# Side-chain swaps in a minibinder against a YtkA-like protein

The target is a YtkA-like protein from Thiothrix, and the sequence used here may be a single domain of it. Its binding site consists mostly of beta strands and neighbouring loops.

Target sequence: MSTKWLTLILSLLLAGCYGSHTTVWERQQTSDKALYQAELTCATLPTVGVFQDCVLRLDNTPALPSDLLIAVDGGMPSHGHGLPTAPQAIPTGKPGEFRIDGLKYSMPGEWVLGFLLHSALVPSAQDKIVFWFTL

Starting binder: QNDRLEPVEFLRQHNQLRQETARLYQAGRYEESYQAFLRTLEFVYRHFLSDEEKESYADSLLGARALQ

A model of the two together, with the target as the first chain:
């Protein structure tokens, strides 16, 4: 006589726990060399003429170079416009987390936002992350 | 191993180019700002991209083609 062992794996995978978020704009992207998974989150939807409050987060598995530096660039491919500002990626103090300071869009349409990753300690960690979106 | 700069120097020079582009834009000097933007793209092309990336980068620079 076998004893029945019912593992009650509830389908309480309860996606319902995710239903109520404040409006936050998010994008995820793999870096060009697939060295990083990146998430760009902003406190509001992308809006012309308003400084954006955005954070870039890099997956730190495997560990990120301790001296990672990021240059920010971007523009509108169809209009030949760059960003109207000079944004900077400022480390927040959490590994792989950078606040994007000075980001502003000049007009509606298709935008590219690029992050150019450098390290002197680990030159092979150089990569870039490119986000595409419309606003 | 092309014309890559050390990371701190790349960041410094790239930031200077971006600031000039922004300064011109905010001054309403849009054609000059566009030319400064193109110089910033050329800087990234020359000092950051690998040979493989340079091929695909030409297509992503197509803000310039859209001006035809």
């Amino acid at each position: 006589m076998s004893t029945k062992w019912l593992t009650l794996i509830l389908s309480l995978l309860l996606a319902g726990c995710y239903g109520s978020h404040t409006t936050v704009w998010e994008r995820q992207q793999t870096s060009d060399k697939a060295l990083y998974q990146a998430e760009l989150t902003c406190a509001t939807l992308p809006t012309v003429g308003v400084f954006q409050d955005c954070v870039l987060r890099l997956d730190n598995t495997p560990a990120l170079p301790s001296d990672l530096l990021i240059a920010v660039d971007g523009g509108m491919p169809s209009h030949g416009h760059g960003l109207p500002t000079a944004p900077q990626a400022i480390p927040t103090g959490k590994p792989g987390e950078f606040r994007i300071d000075g980001l502003k869009y000049s007009m509606p349409g298709e935008w590219v936002l690029g992050f150019l990753l450098h390290s002197a300690l680990v030159p092979s960690a150089q990569d870039k992350i490119v986000f595409w979106f419309t606003l | 191993q092309n014309d890559r700069l050390e990371p701190v120097e790349f960041l410094r020079q790239h930031n200077q180019l971006r600031q000039e582009t922004a300064r011109l834009y905010q001054a309403g000097r849009y054609e000059e700002s566009y030319q400064a933007f193109l110089r910033t793209l050329e800087f990234v092309y020359r000092h950051f991209l690998s040979d493989e990336e340079k091929e695909s980068y030409a297509d992503s620079l197509l803000g310039a083609r859209a001006l035809q």

The binder is a helical miniprotein of 68 residues, and every residue numbered 69 or higher below belongs to the target. All structures and binding effects described here are computed predictions, and none has been measured.

At the start, the binder's first helix runs past target Leu69, Ala71 and Asp73 to the loop from Leu83 to Ala86. Its second helix reaches from Gly80 to Leu116 and Lys128. Each round makes one or more swaps in the template, meaning the best design so far.

## Round 1: R18M

R18M is predicted to be deleterious. Arg18, on the first helix, forms a salt bridge with target Asp73 and hydrogen bonds to the backbone of Leu83 and Thr85. The variant cannot be placed reliably, but methionine lacks the charge and hydrogen-bond donors for those interactions, which probably explains the drop.

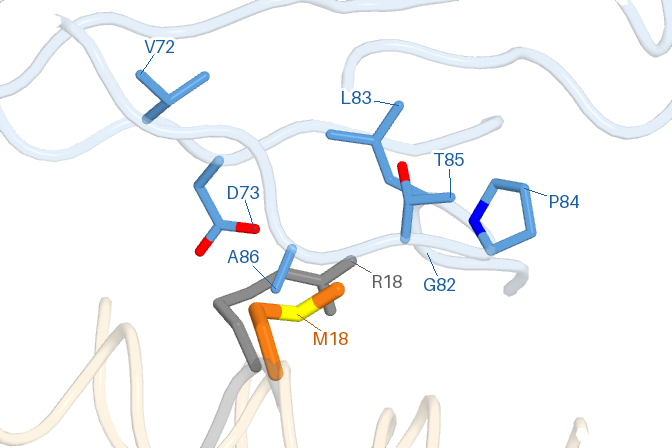
R18M laid onto the template's pose near target Asp73, Leu83 and Thr85, with the old side chain gray, the new one orange and target residues blue. Each close-up shows one of several predicted models, with close polar atoms joined by dashes; a bond that most other predictions lack is treated as absent in the text.

## Round 2: F37Y + L41S + F48Y + L49H

F37Y + L41S + F48Y + L49H scores far below the template. In and just after the second helix, Phe37 rests on target His81 and Gly82, Leu41 grazes Asp73, Phe48 covers the patch around Leu116, and Leu49 meets Lys128. Making all four more polar plausibly spoils this packing, though there is no dependable pose and no single swap can be blamed.

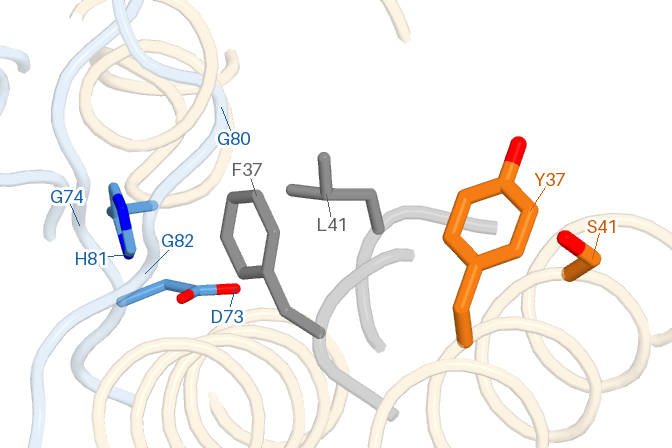
F37Y and L41S overlaid on the template's pose beside target Asp73, His81 and Gly82.

## Round 3: Y25R

Y25R is predicted to be beneficial and enters the template. Tyr25, late in the first helix, lies against target Pro84 and Ser106, while arginine keeps only the Pro84 contact. Elsewhere, binder Gln19 reaches Ala86 and Phe48 trades Lys128 for Leu117, but Phe10 loses Ala71 and Tyr34 loses Gly80. These mixed changes do not clearly explain the gain.

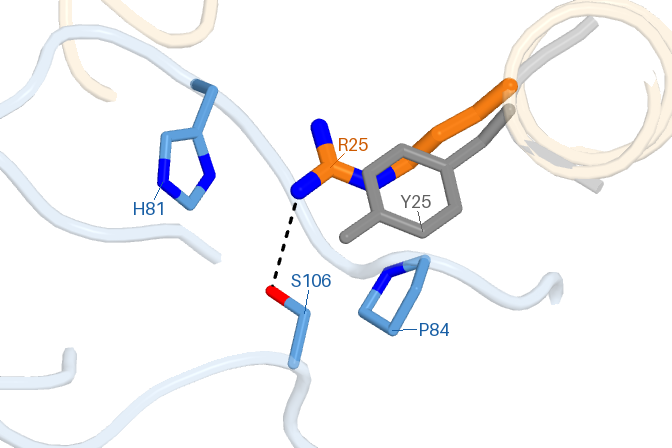
Y25R with target His81, Pro84 and Ser106.

## Round 4: S60V

S60V is predicted to be neutral and is not kept. Ser60 sits in a binder loop, just brushing target Pro77, Val112, Val130 and Trp132. Valine brushes only Pro77, so neither side chain seems to contribute much.

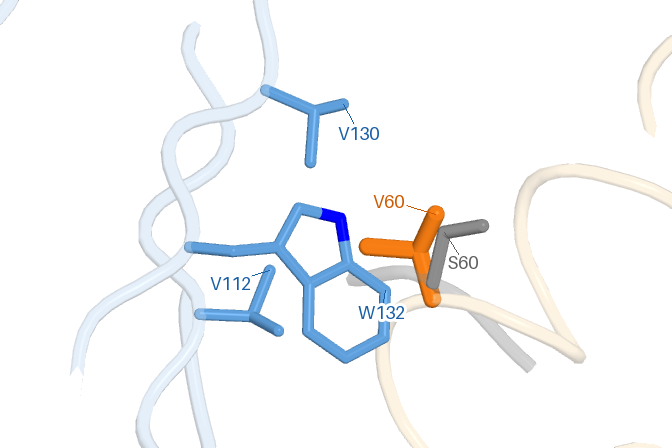
S60V near target Val112, Val130 and Trp132.

## Round 5: R65L

R65L scores about level with the template, which stays unchanged. On the fourth helix, Arg65 hardly reaches target His79 and Gly80, whereas leucine settles against Pro77. Binder Gln26 also loses a hydrogen bond to the Pro84 backbone, which may offset the new packing.

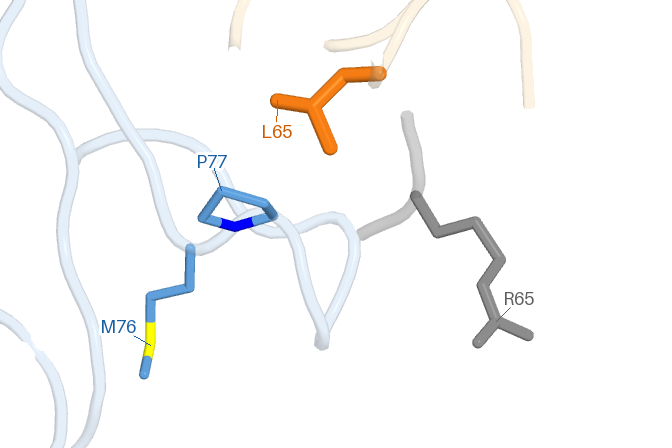
R65L beside target Met76 and Pro77, with the old binder laid onto the new pose.

## Round 6: V44I

V44I is predicted to be strongly deleterious. Val44, on the second helix, sits against target Leu116, and the variant has no trustworthy pose. Isoleucine is only one carbon larger. Crowding is possible in this template, but the contacts do not account for so large an effect.

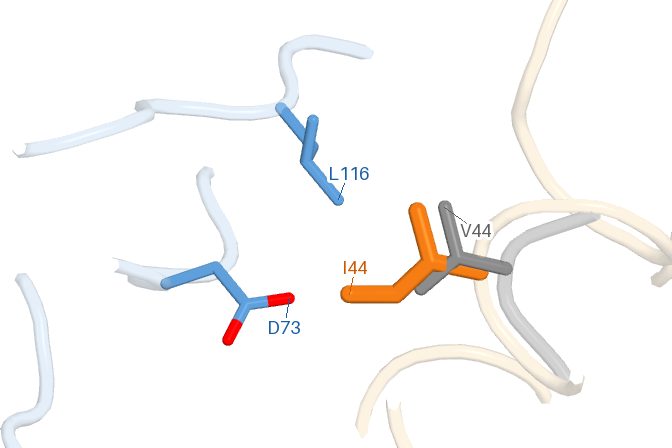
V44I overlaid on the template's pose near target Asp73 and Leu116.

## Round 7: L61E

With L61E, the design scores far below the template. Leu61, on the fourth helix, makes a hydrophobic contact with target Val112. The variant's placement is uncertain, but a glutamate here would probably have to shed water against a nonpolar surface, which is costly for a charged group.

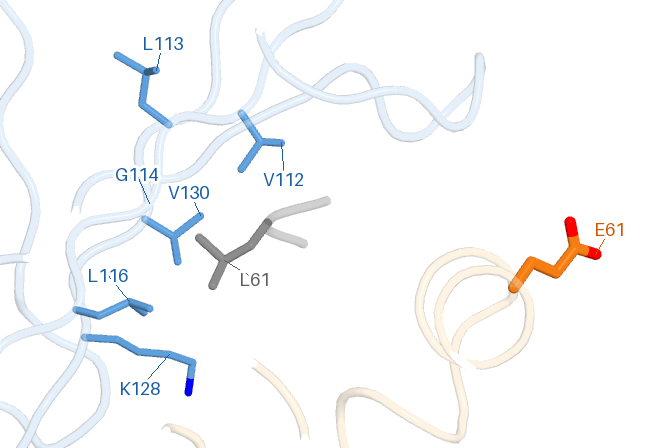
L61E laid onto the template's pose near target Val112, Gly114, Leu116 and Val130.

## Round 8: V8A + V44I + L61F + R65L

V8A + V44I + L61F + R65L scores above the template, and all four swaps carry forward. Where Leu61 met only target Val112, Phe61 spreads across Asp73, Val112, Gly114 and Val130. Leu65 lies on Gly74 and Gly75, Ile44 adds Asp73 to its Leu116 contact, and the smaller Ala8 nearly lets go of Leu69.

Glycines leave a strand's backbone exposed, so larger hydrophobic groups may fit well over them. Still, no single swap can take the credit. Alone, V44I is predicted to be strongly deleterious and R65L neutral, a sign that a swap's effect can depend on its neighbours.

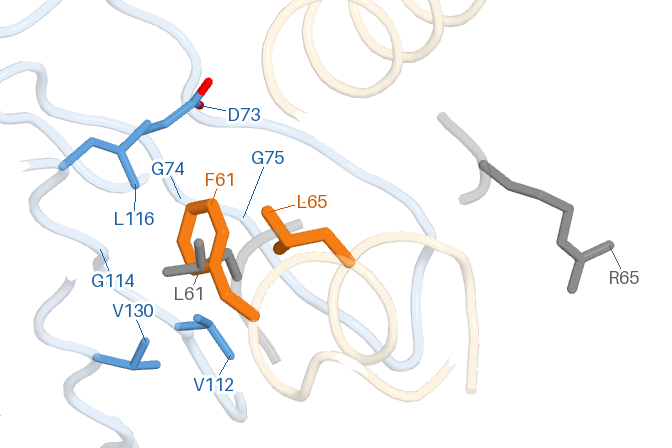
L61F and R65L with target Asp73, Gly74, Gly75, Val112, Gly114 and Val130.

## Round 9: R18K + Q26L + F61Q + L65Q

R18K + Q26L + F61Q + L65Q is predicted to be deleterious. Lys18 keeps the positive charge but loses the salt bridge to target Asp73, and its backbone hydrogen bonds move from Leu83 and Thr85 to Val72 and Pro87. Leu26, Gln61 and Gln65 make no lasting contact. Since Gln26 only skimmed Pro84, the losses at the other three positions seem the likelier causes.

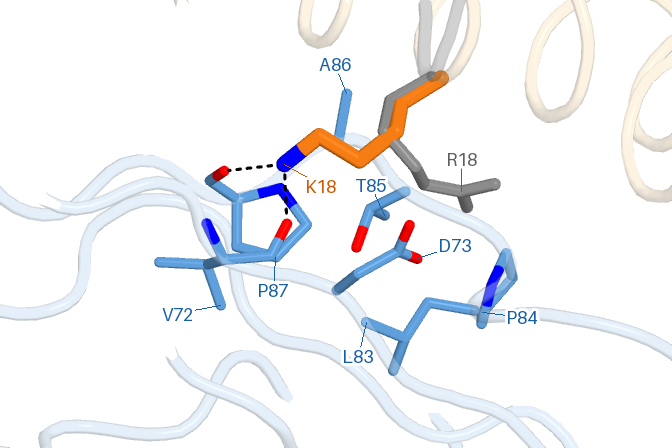
R18K with target Val72, Asp73, Ala86 and Pro87.

## Round 10: L11R + R18I + F48A + F61N

L11R + R18I + F48A + F61N scores far below the template. It puts a charge where Leu11 meets target Leu69 and Ala71, removes the partner of Asp73, and strips two aromatic rings from the interface. No reliable pose emerges, and any of these changes could contribute.

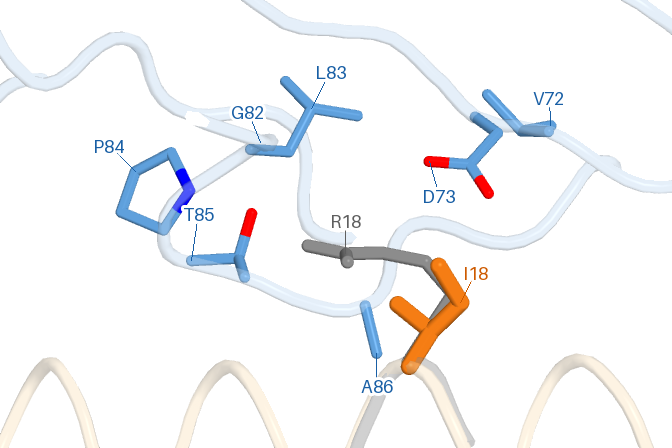
R18I overlaid on the template's pose near target Asp73, Leu83 and Thr85.

## Round 11: L67Y

L67Y is predicted to be beneficial and joins the template. Near the binder's end, leucine and tyrosine alike only graze target Pro77, so direct contact does not explain the result. The effect may be indirect, since binder Phe61 now also reaches Leu116 and Leu65 reaches Met76.

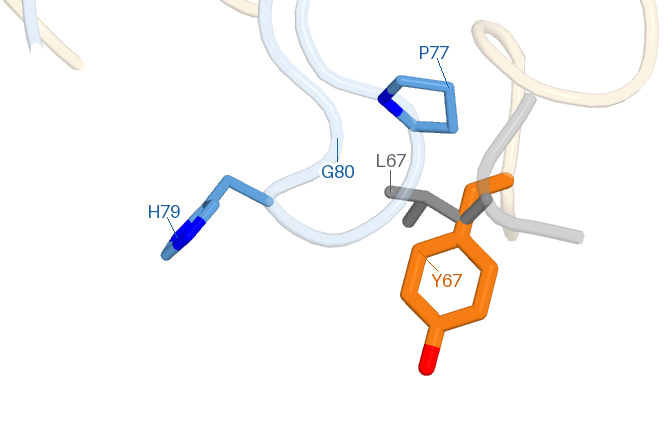
L67Y near target Pro77, His79 and Gly80.

## Round 12: A8M + R25H + L49Q + A64I

A8M + R25H + L49Q + A64I is predicted to be strongly deleterious. In the current template, Arg25 hydrogen bonds to target Ser106 and the Gly82 backbone, Leu49 leans on Lys128, Ala64 fits against Pro77, and Ala8 skims Leu69. Histidine may be too short for those bonds and isoleucine too bulky beside Pro77. With simultaneous swaps and no clear pose, the cause stays open.

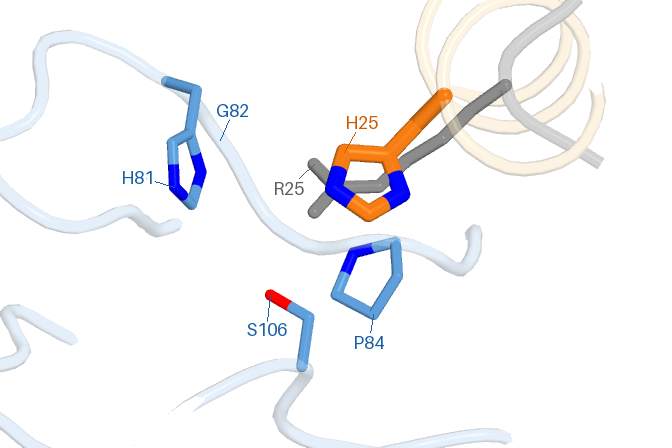
R25H with target Gly82, Pro84 and Ser106.

## Round 13: F48L

F48L scores far below the template. Phe48, at the end of the second helix, contacts target Leu116, Leu117, His118, Gln126 and Lys128, with a backbone hydrogen bond to Gln126. The variant cannot be positioned with confidence. Leucine is still hydrophobic, but probably too small to span this patch.

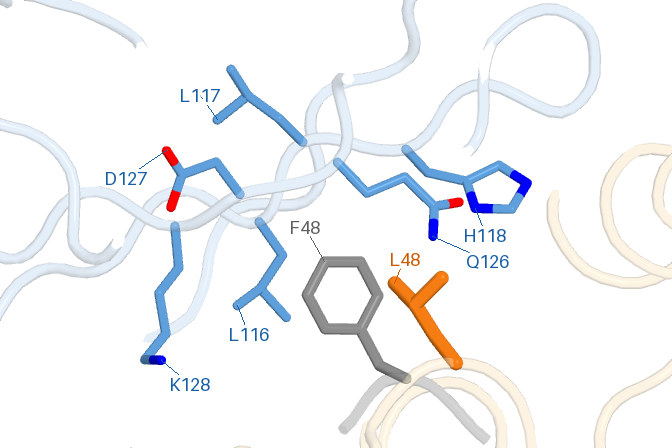
F48L with target Leu116, His118, Gln126 and Lys128.

## Round 14: F48I

F48I is also predicted to be strongly deleterious. Isoleucine branches closer to the backbone than leucine, yet it too gives no dependable pose. Together, the two swaps suggest that the surface around target Leu116 and His118 favors a broad, flat ring.

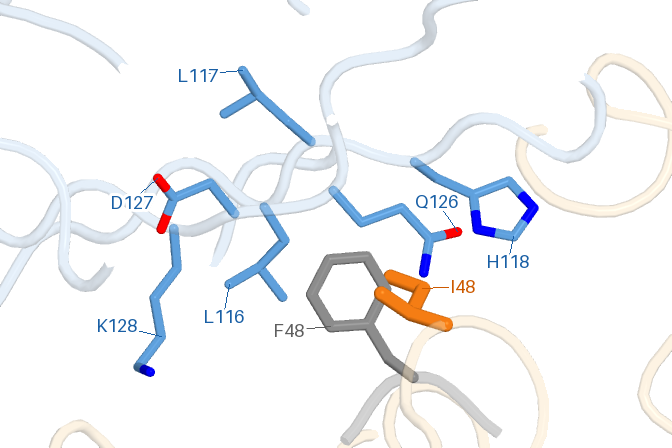
F48I with target Leu116, His118, Gln126 and Lys128.

## Round 15: F37E

The F37E variant scores far below the template. Phe37 lies over target His81 and Gly82, while glutamate finds no stable partner. The binder shifts, separating His14 from Ala71 and Ala22 from Thr85 and breaking the hydrogen bond from Arg18 to Leu83. This second-helix ring may therefore help seat the first helix too.

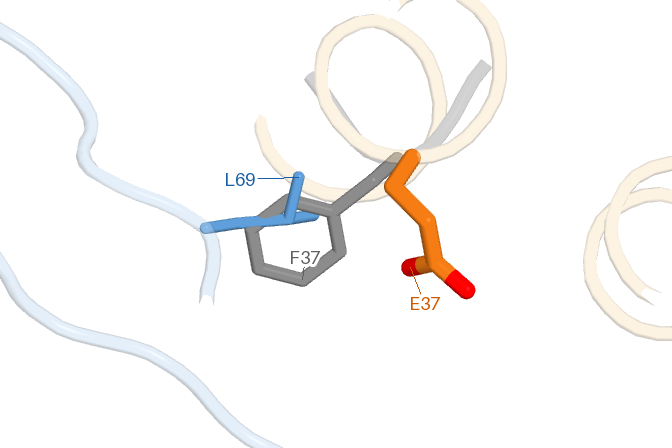
F37E and target Leu69, with the old binder laid onto the new pose.

## Round 16: N15I + Y34R + E53S + F61I

N15I + Y34R + E53S + F61I is predicted to be strongly deleterious. Ile15 still touches target Gln88 but loses the hydrogen bond, Arg34 has little hold on Gly80, and Ser53 gives up the salt bridge to Lys128. Ile61 retains only Val112 from the patch that phenylalanine covered.

The pose shifts, bringing binder Phe37 onto Gly80 and Tyr57 onto Leu116, while Arg18 and Ile44 stop packing against Asp73 and Arg25 loses its bond to Ser106. The drop may reflect several of these losses together.

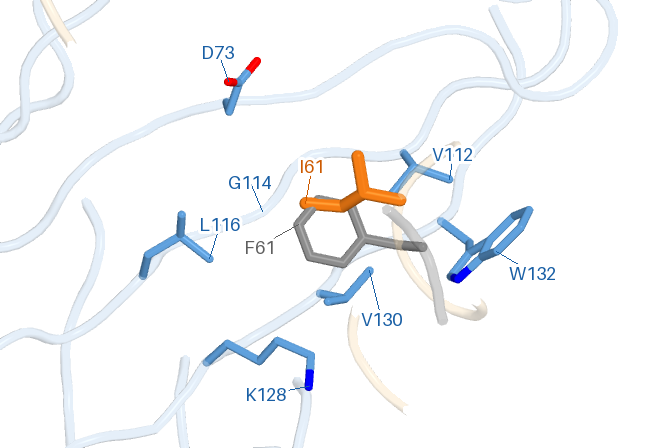
F61I with target Val112, Gly114, Leu116 and Val130.

## Round 17: R18V

R18V scores far below the template. Short, nonpolar valine can neither pair with target Asp73 nor donate side-chain hydrogen bonds to Leu83 and Thr85, and no convincing pose results. As with methionine, losing that polar network is the likely cause.

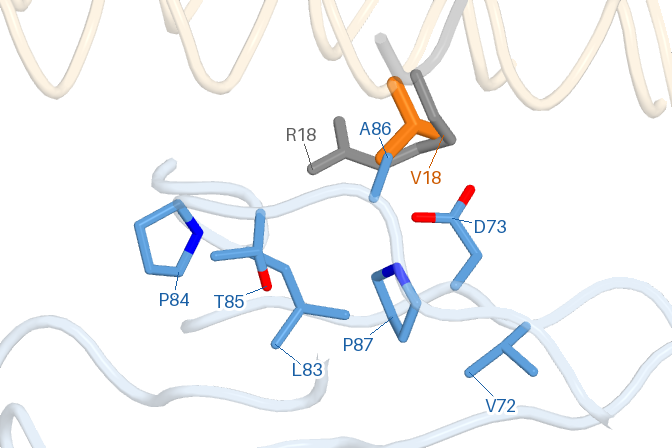
R18V with target Asp73, Leu83 and Thr85.

## Round 18: H14F

H14F is predicted to be strongly deleterious. His14, one helical turn from Arg18, rests against target Ala71 and Asp73 and hydrogen bonds to the latter. The variant's pose is unresolved, but phenylalanine offers a larger ring with no hydrogen-bonding group, probably a poor neighbour for a carboxylate.

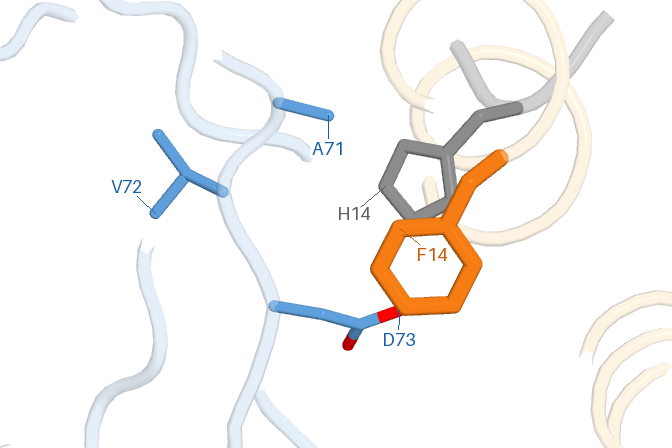
H14F laid onto the template's pose near target Ala71, Val72 and Asp73.

## The best design: V8A + Y25R + V44I + L61F + R65L + L67Y

The template from round 11 is the best of the series. It scores far above the starting binder, and its interface is predicted with confidence.

Final sequence: QNDRLEPAEFLRQHNQLRQETARLRQAGRYEESYQAFLRTLEFIYRHFLSDEEKESYADSFLGALAYQ

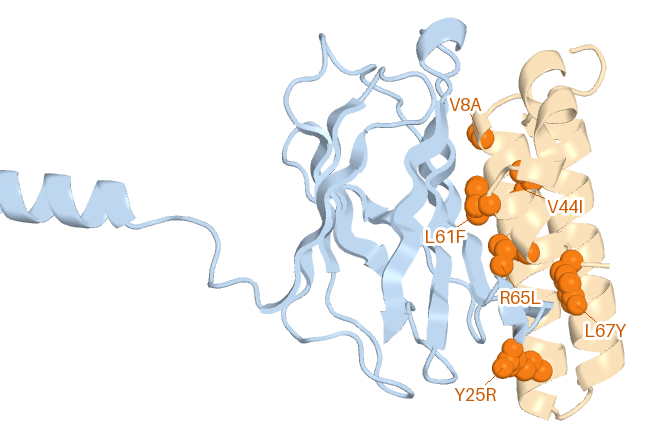
The whole final complex, with the target pale blue, the binder pale orange and side chains that differ from the start as orange spheres.

## What this target wants from a binder

The predictions favor a polar centre around target Asp73. Binder His14 supplies a hydrogen bond there, while Arg18 forms a salt bridge and ties in the backbone of Leu83 and Thr85. Farther along the helix, arginine is preferred over tyrosine at position 25, reaching Gly82, Pro84 and Ser106 in the final model.

Around that centre, they favor aromatic rings, with binder Phe37 on target His81 and Gly82, and Phe48 on the Leu116 and His118 patch. Phe61 over Val112, Gly114 and Val130, Leu65 over Gly74 to Pro77, and Ile44 beside Leu116 extend the hydrophobic cover, although they are supported only as a set that includes Ala8. Tyrosine is favored over leucine at position 67 despite little direct contact.

The predictions argue against nonpolar replacements at binder positions 14 and 18, glutamate at 37 or 61, and smaller aliphatic side chains at 48. They also advise against carrying a swap over without its neighbours: isoleucine at 44 belongs to the best design, yet scores far below the template when introduced alone.